Interviewer: Which surface of the target does this nanobody cover?

Designer: A patch made mostly of loops on a dinitrogenase iron-molybdenum cofactor biosynthesis protein. All structures and binding outcomes here are computed, not measured.

Interviewer: The target sequence is: MRIAIPIMQDNEEAEISPHFGRAPFFAIFDSETKEISFIKNTSEHFGGHGKPAEVIAEQKPDIVFALDMGSKAIAVFESYNIKVKTGECLTLKDVIDSKDMLDELESSCGH

The starting nanobody is: DVQLQASGGGSVQAGGSLRLSCVASQNLSLDAILGWYRQVPGSQRERVALIHLGRTSYAGSVEGRFTISRDNAKNSIYLQMNNLKPEDSAVYYCRAFYLPEYWGQGTQVTVSS

Backbone model:
């Protein structure tokens, strides 16, 4: 199982970014290999043509974790059949430890 | 600039309780993650507890004993520390972060056996 997580630093001690699209980094955790890879979010600063959701969807995670996510990003993940989850997690370690107990993320009401 | 002021430290015997407070001089961003960290001399600062919009996260060594809370009306966060142990002795710092990041001055907690 591969899970994508928006994070504030590119290391294993990272706190989760409160907003998916504005996260400075993303982590991809592979629960089979226990490996974590880090991706810098260049599109937060208008990196040309990519959107964060599409960049992460191309990594083919099974799940994306977020504390909050805009409806456009949710729609992108739904179009790739990628589940968007949330939970009582504020660190990368929290998400890794709780990966089997996450809840469905509802879209924010335009906030 | 936002100033964070931590207080409530002191000396207590093992098994005792303390409550730390951290007051911000201005309203913090709604999206800020707030937290408590601690440092023993010669070691790196370690994360103790975080809070964001009602969500909390705790270091394993303090889970079940410490509780972080926030009072939005007072621009304050708190750390209730129960069943204190000598290994909890450290300087405790509060932190507010998203962008930009702010740190408070530390408050010393000393737990005697």

Numbering is sequential along each chain, with no antibody scheme, and every replacement is in the binder. The first round is E101D in CDR3, where the glutamate has no steady target contact. Does this variant bind less well than the template, our best design so far?

Designer: No, just as well in the prediction, so the template stays. The shorter aspartate also lacks a steady partner.

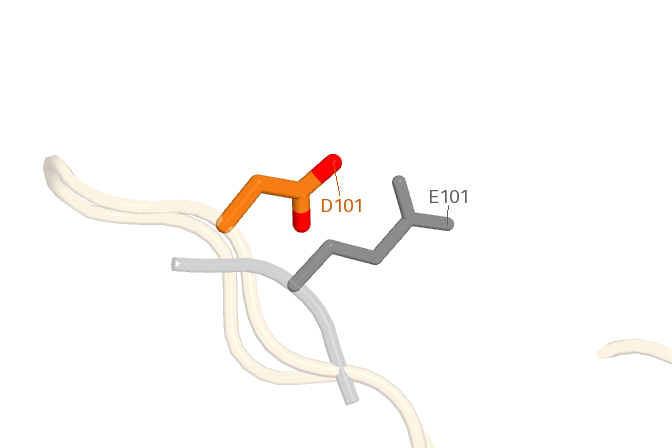
E101D, old side chain gray and new orange, with no target residue (otherwise blue) near enough to draw. Only one of the repeated predictions is pictured each time, with dashes for its possible hydrogen bonds; the text goes by what most predictions agree on, which may be fewer bonds.

Interviewer: In CDR2, R55 lies against target L67 and L90 and hydrogen-bonds to the G87 backbone. S57 touches target L90 and hydrogen-bonds to D94. Is R55Y with S57K harmful or helpful?

Designer: Harmful, the prediction suggests. Y55 meets only target E88, while K57 rests against L90 and D94. Losing both hydrogen bonds may contribute, but neither replacement is isolated.

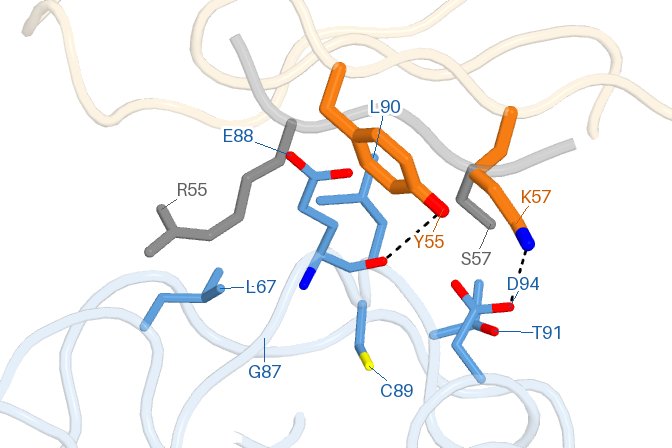
R55Y and S57K near target E88, L90 and D94.

Interviewer: Binder L50 touches target L90, and F97 in CDR3 touches target E15. Would L50N with F97G bind more weakly or more strongly?

Designer: Far more weakly, most likely, with no reliable complex predicted. A polar amide and a glycine probably leave too little nonpolar surface.

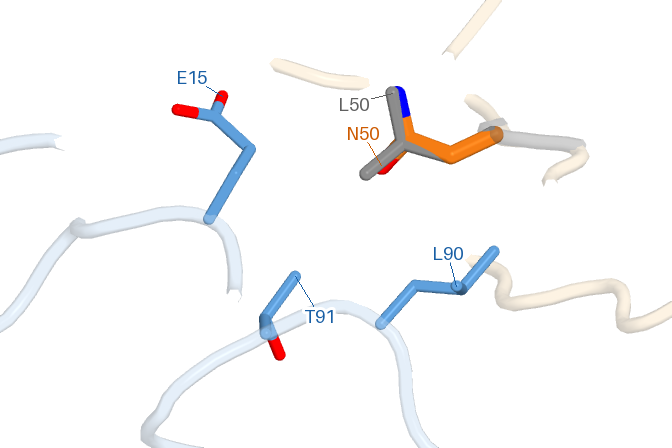
L50N laid onto the template's pose, near target E15, L90 and T91.

Interviewer: L50Y changes that same leucine, and Y98V replaces a CDR3 ring lying against target P18 and H19. Is this pair predicted to bind better?

Designer: No, predicted far worse, with no trustworthy placement. Tyrosine may crowd position 50, or valine may lack the reach needed at 98.

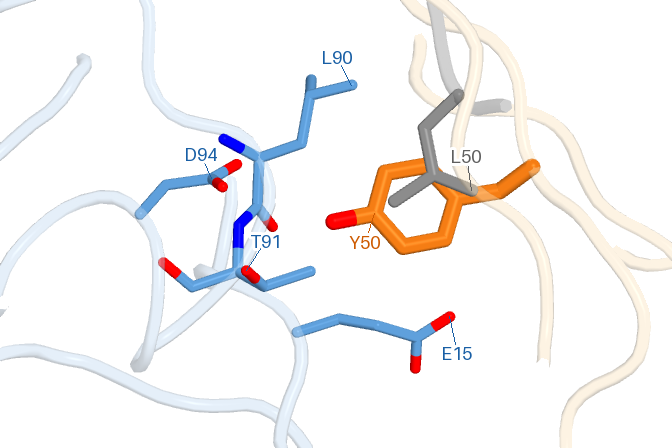
L50Y near target E15, L90, T91 and D94.

Interviewer: Take L50V with F97W, again at the contacts with target L90 and E15. Would that variant lose grip?

Designer: Yes, its predicted grip loosens greatly, and the docking is uncertain. Both side chains remain hydrophobic, so size and shape may matter too.

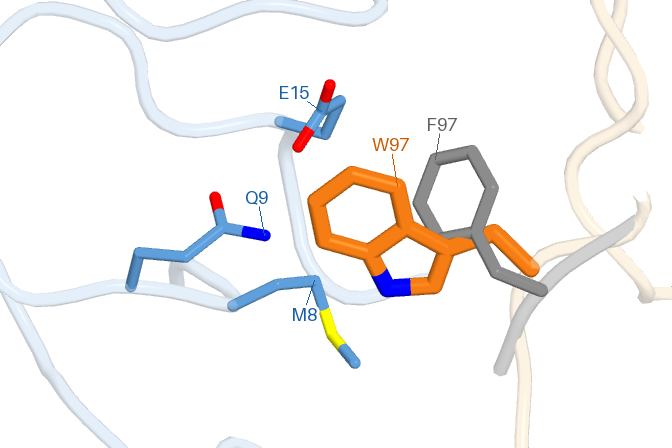
F97W laid onto the template's pose, near target M8, Q9 and E15.

Interviewer: D31 in CDR1 hydrogen-bonds to target H19. Binder L50 and S57 touch target L90, the serine also bonding to D94. Does combining D31S, L50I and S57Y make it bind less well?

Designer: Yes, far less well by prediction. No dependable complex emerges to show which replacement is responsible.

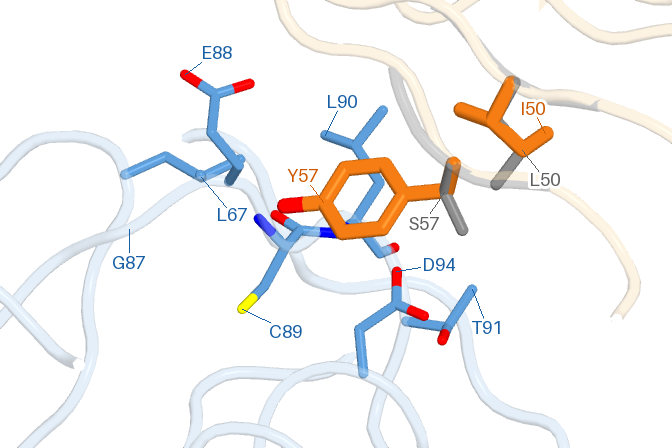
S57Y and L50I laid onto the template's pose, near target L90 and D94.

Interviewer: Next come H52Y, R55Y and E101D. H52 in CDR2 touches target L90, R55 meets target L67, G87 and L90, and E101 has no steady partner. Harmful or helpful?

Designer: Helpful, as modelled, and all three enter the template. Y52 covers target L67 and L90, Y55 lies along target G87, E88 and L90, and D101 only grazes target M8. Binder L99 gains target R22, while D31 loses target H19 and Y98 loses target P18. Since E101D alone changes little, the two rings around the target leucine are the likelier explanation.

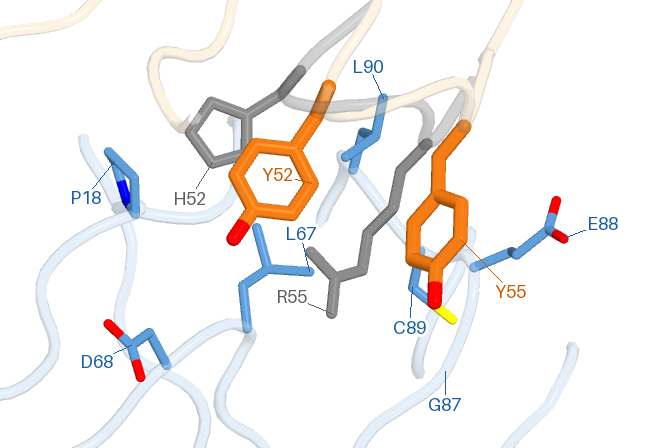
R55Y and H52Y near target L67, G87, E88 and L90.

Interviewer: F97 now rests on target M8 and E15, and L99 on target R22. Would F97R with L99D bind more weakly or more strongly?

Designer: More weakly, the prediction says. Yet R97 forms a salt bridge with target E15 and a hydrogen bond to the I16 backbone, and D99 pairs with target R22. Perhaps these bonds don't repay the cost of pulling charges out of water.

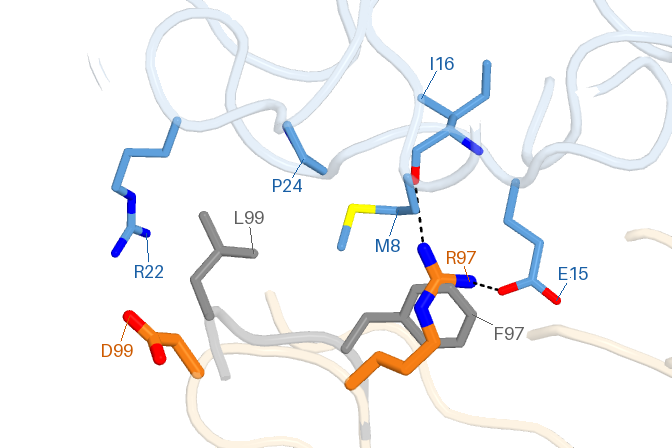
F97R and L99D near target M8, E15, I16 and R22.

Interviewer: I33 in CDR1 touches target P18 and L67, while I51 in CDR2 just brushes target L90. Is I33T with I51F predicted to be the better binder?

Designer: Yes, predicted better, and both are kept. Each new residue makes only glancing contact, but Y52 gains target P18, Y98 gains contact with target H19, and the binder's T56 backbone hydrogen-bonds to target E88. The benefit may come from how the loops settle.

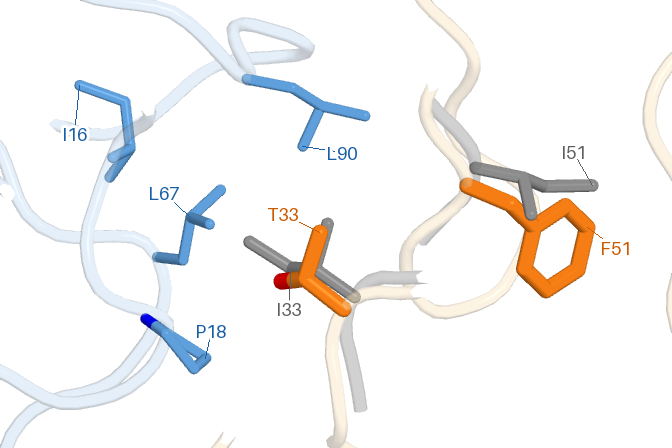
I33T and I51F near target I16, P18, L67 and L90.

Interviewer: Would L99D alone, replacing the leucine against target R22, loosen the grip?

Designer: Yes, the predicted grip loosens sharply, leaving no credible bound arrangement. An opposite charge facing the arginine seems insufficient to replace leucine in this template.

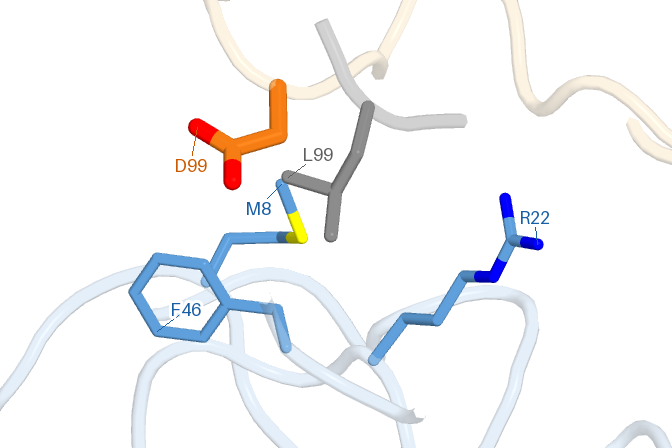
L99D laid onto the template's pose, near target M8, R22 and F46.

Interviewer: Y52 touches target P18, L67 and L90, and Y55 spans target L67, G87, E88 and L90. Does Y52M with Y55F bind less well?

Designer: Yes, far less well, with the predicted complex unresolved. Position 52 loses its ring and 55 its hydroxyl, and either could matter.

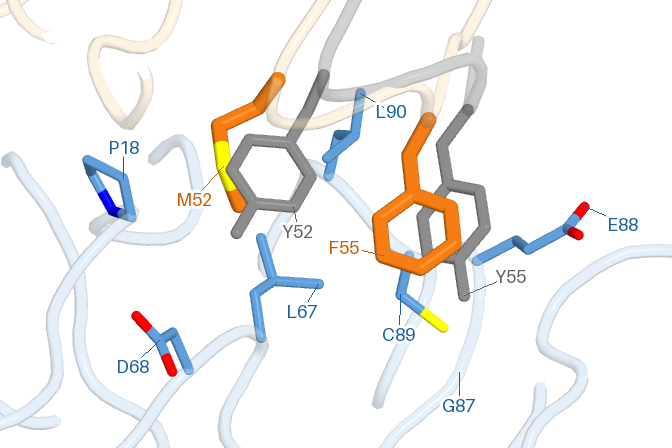
Y55F and Y52M near target P18, L67, E88 and L90.

Interviewer: D31 now sits near the like-charged target D68, L50 touches target E15 and L90, and Y98 hydrogen-bonds to target H19. Are D31S, L50Y and Y98M together harmful or helpful?

Designer: Very harmful, apparently, and no convincing fit is predicted. Any relief of repulsion may be outweighed by bulk at 50 or the missing ring at 98.

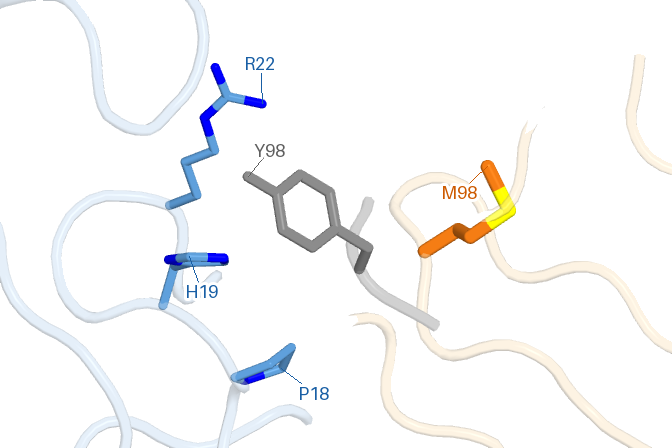
Y98M laid onto the template's pose, near target P18, H19 and R22.

Interviewer: Suppose D31S, beside target D68, comes with Y55F, on the ring spanning target L67 and L90. Weaker or stronger?

Designer: Much weaker is the expectation, with no reliable docking. The earlier contacts don't explain it, as neither old residue shows a hydrogen bond to the target in this template.

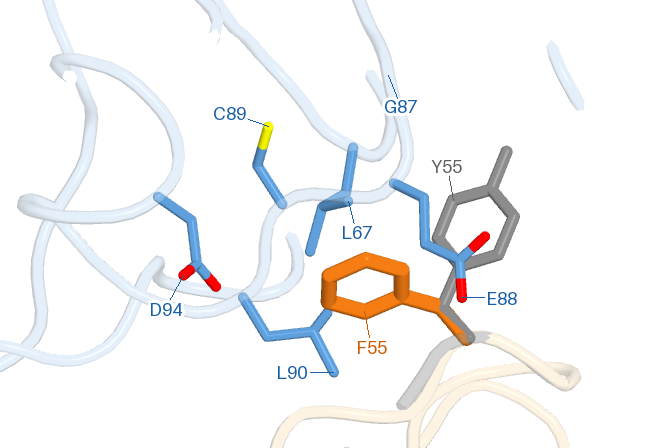
Y55F laid onto the template's pose, near target L67, E88 and L90.

Interviewer: L53 in CDR2 makes no lasting target contact. Is L53K predicted to be the better binder?

Designer: Yes, predicted better, and it joins the template. The lysine has no steady partner either, so contacts don't explain the gain. A charge may simply suit an exposed position.

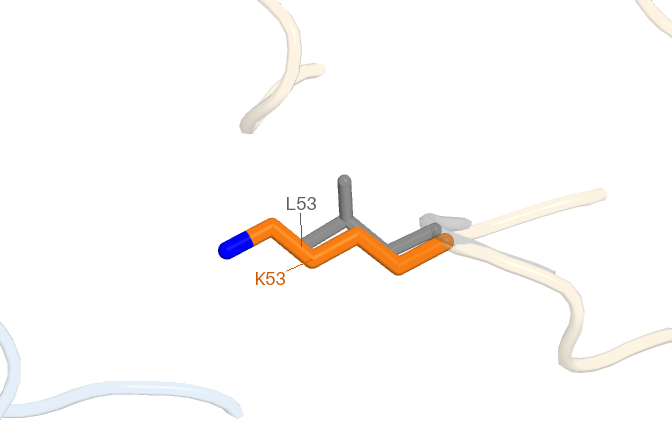
L53K, with no target residue near enough to draw.

Interviewer: F51 only grazes target L90. Would F51I, restoring the original residue, lose grip?

Designer: Yes, its modelled grip loosens. Isoleucine grazes the same leucine, so phenylalanine may help by supporting the shape of CDR2.

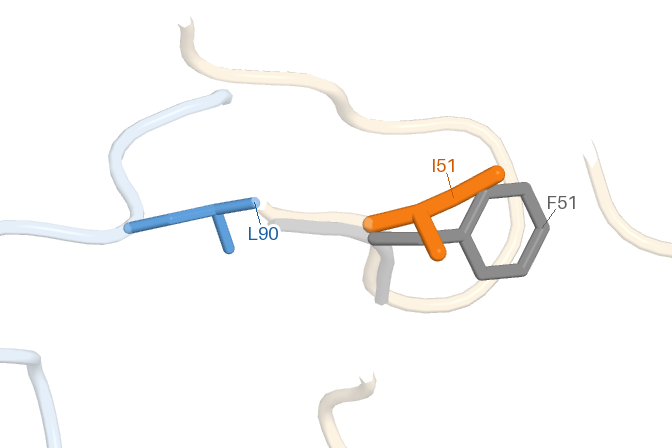
F51I near target L90.

Interviewer: Now combine F51I, S57K and L99D. F51 skims target L90, S57 meets target L90 and D94, and L99 touches target H19 and R22. Does this bind less well?

Designer: No, about as well by prediction, and the template stays. K57 lies against target L90 and D94, and D99 forms a salt bridge with target R22. F51I and L99D each hurt alone, so their effects seem to depend on the surrounding sequence.

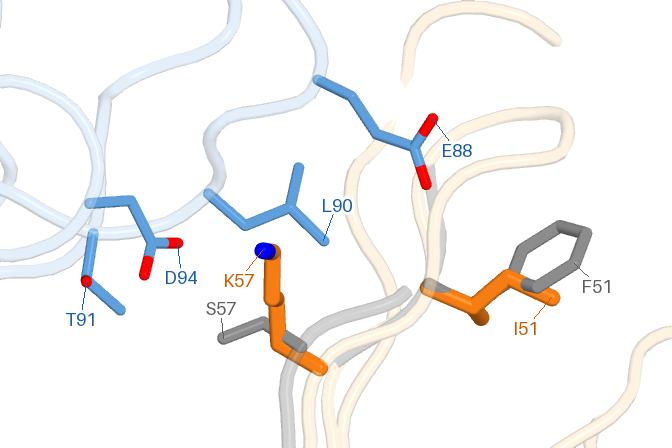
S57K and F51I near target E88, L90 and D94.

Interviewer: G54 in CDR2 brushes target E88, and S57 hydrogen-bonds to target D94. Is G54K with S57K harmful or helpful?

Designer: Neither, as computed, and they aren't kept. K54 finds no steady partner, while K57 forms a salt bridge with target D94, possibly an even trade for the serine's bond.

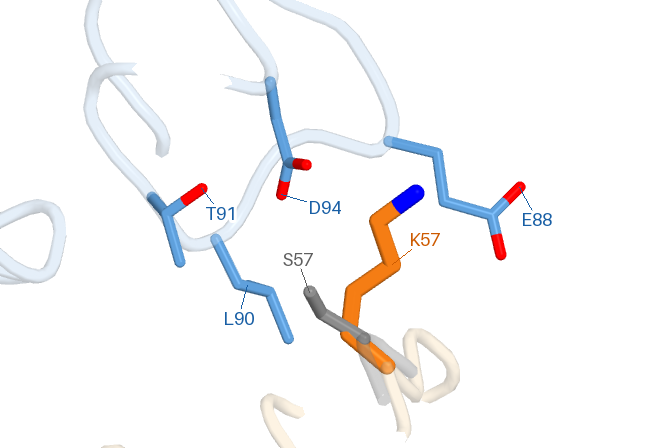
S57K near target E88, L90, T91 and D94.

Interviewer: Which design comes out best overall?

Designer: The one carrying I33T, I51F, H52Y, L53K, R55Y and E101D. It is predicted to bind far better than the start, with a confidently modelled interface. Its sequence is: DVQLQASGGGSVQAGGSLRLSCVASQNLSLDATLGWYRQVPGSQRERVALFYKGYTSYAGSVEGRFTISRDNAKNSIYLQMNNLKPEDSAVYYCRAFYLPDYWGQGTQVTVSS

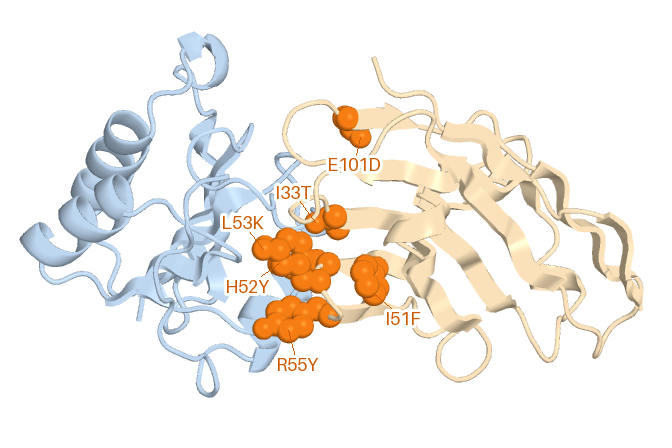
The final complex, target pale blue and binder pale orange, with changed side chains as orange spheres.

Interviewer: So what does this target want from a binder?

Designer: The predictions favor surrounding target L90 with leucine at 50 and tyrosines at 52 and 55, the rings also covering target L67. Nearby, binder S57 hydrogen-bonds to target D94 and the T56 backbone to target E88. Target E15 takes polar partners in binder Y37, R47 and R95. In CDR3, aromatic F97 and Y98 and aliphatic L99 cover target M8, P18, H19 and R22. Phenylalanine at 51 and lysine at 53 are favored despite little or no contact.

They argue against trading CDR3's hydrophobic contacts for salt bridges, which at best breaks even. Every variant that changes L50, or carries Y55F or D31S, is predicted far worse, though those replacements always come with others, so their individual costs remain uncertain.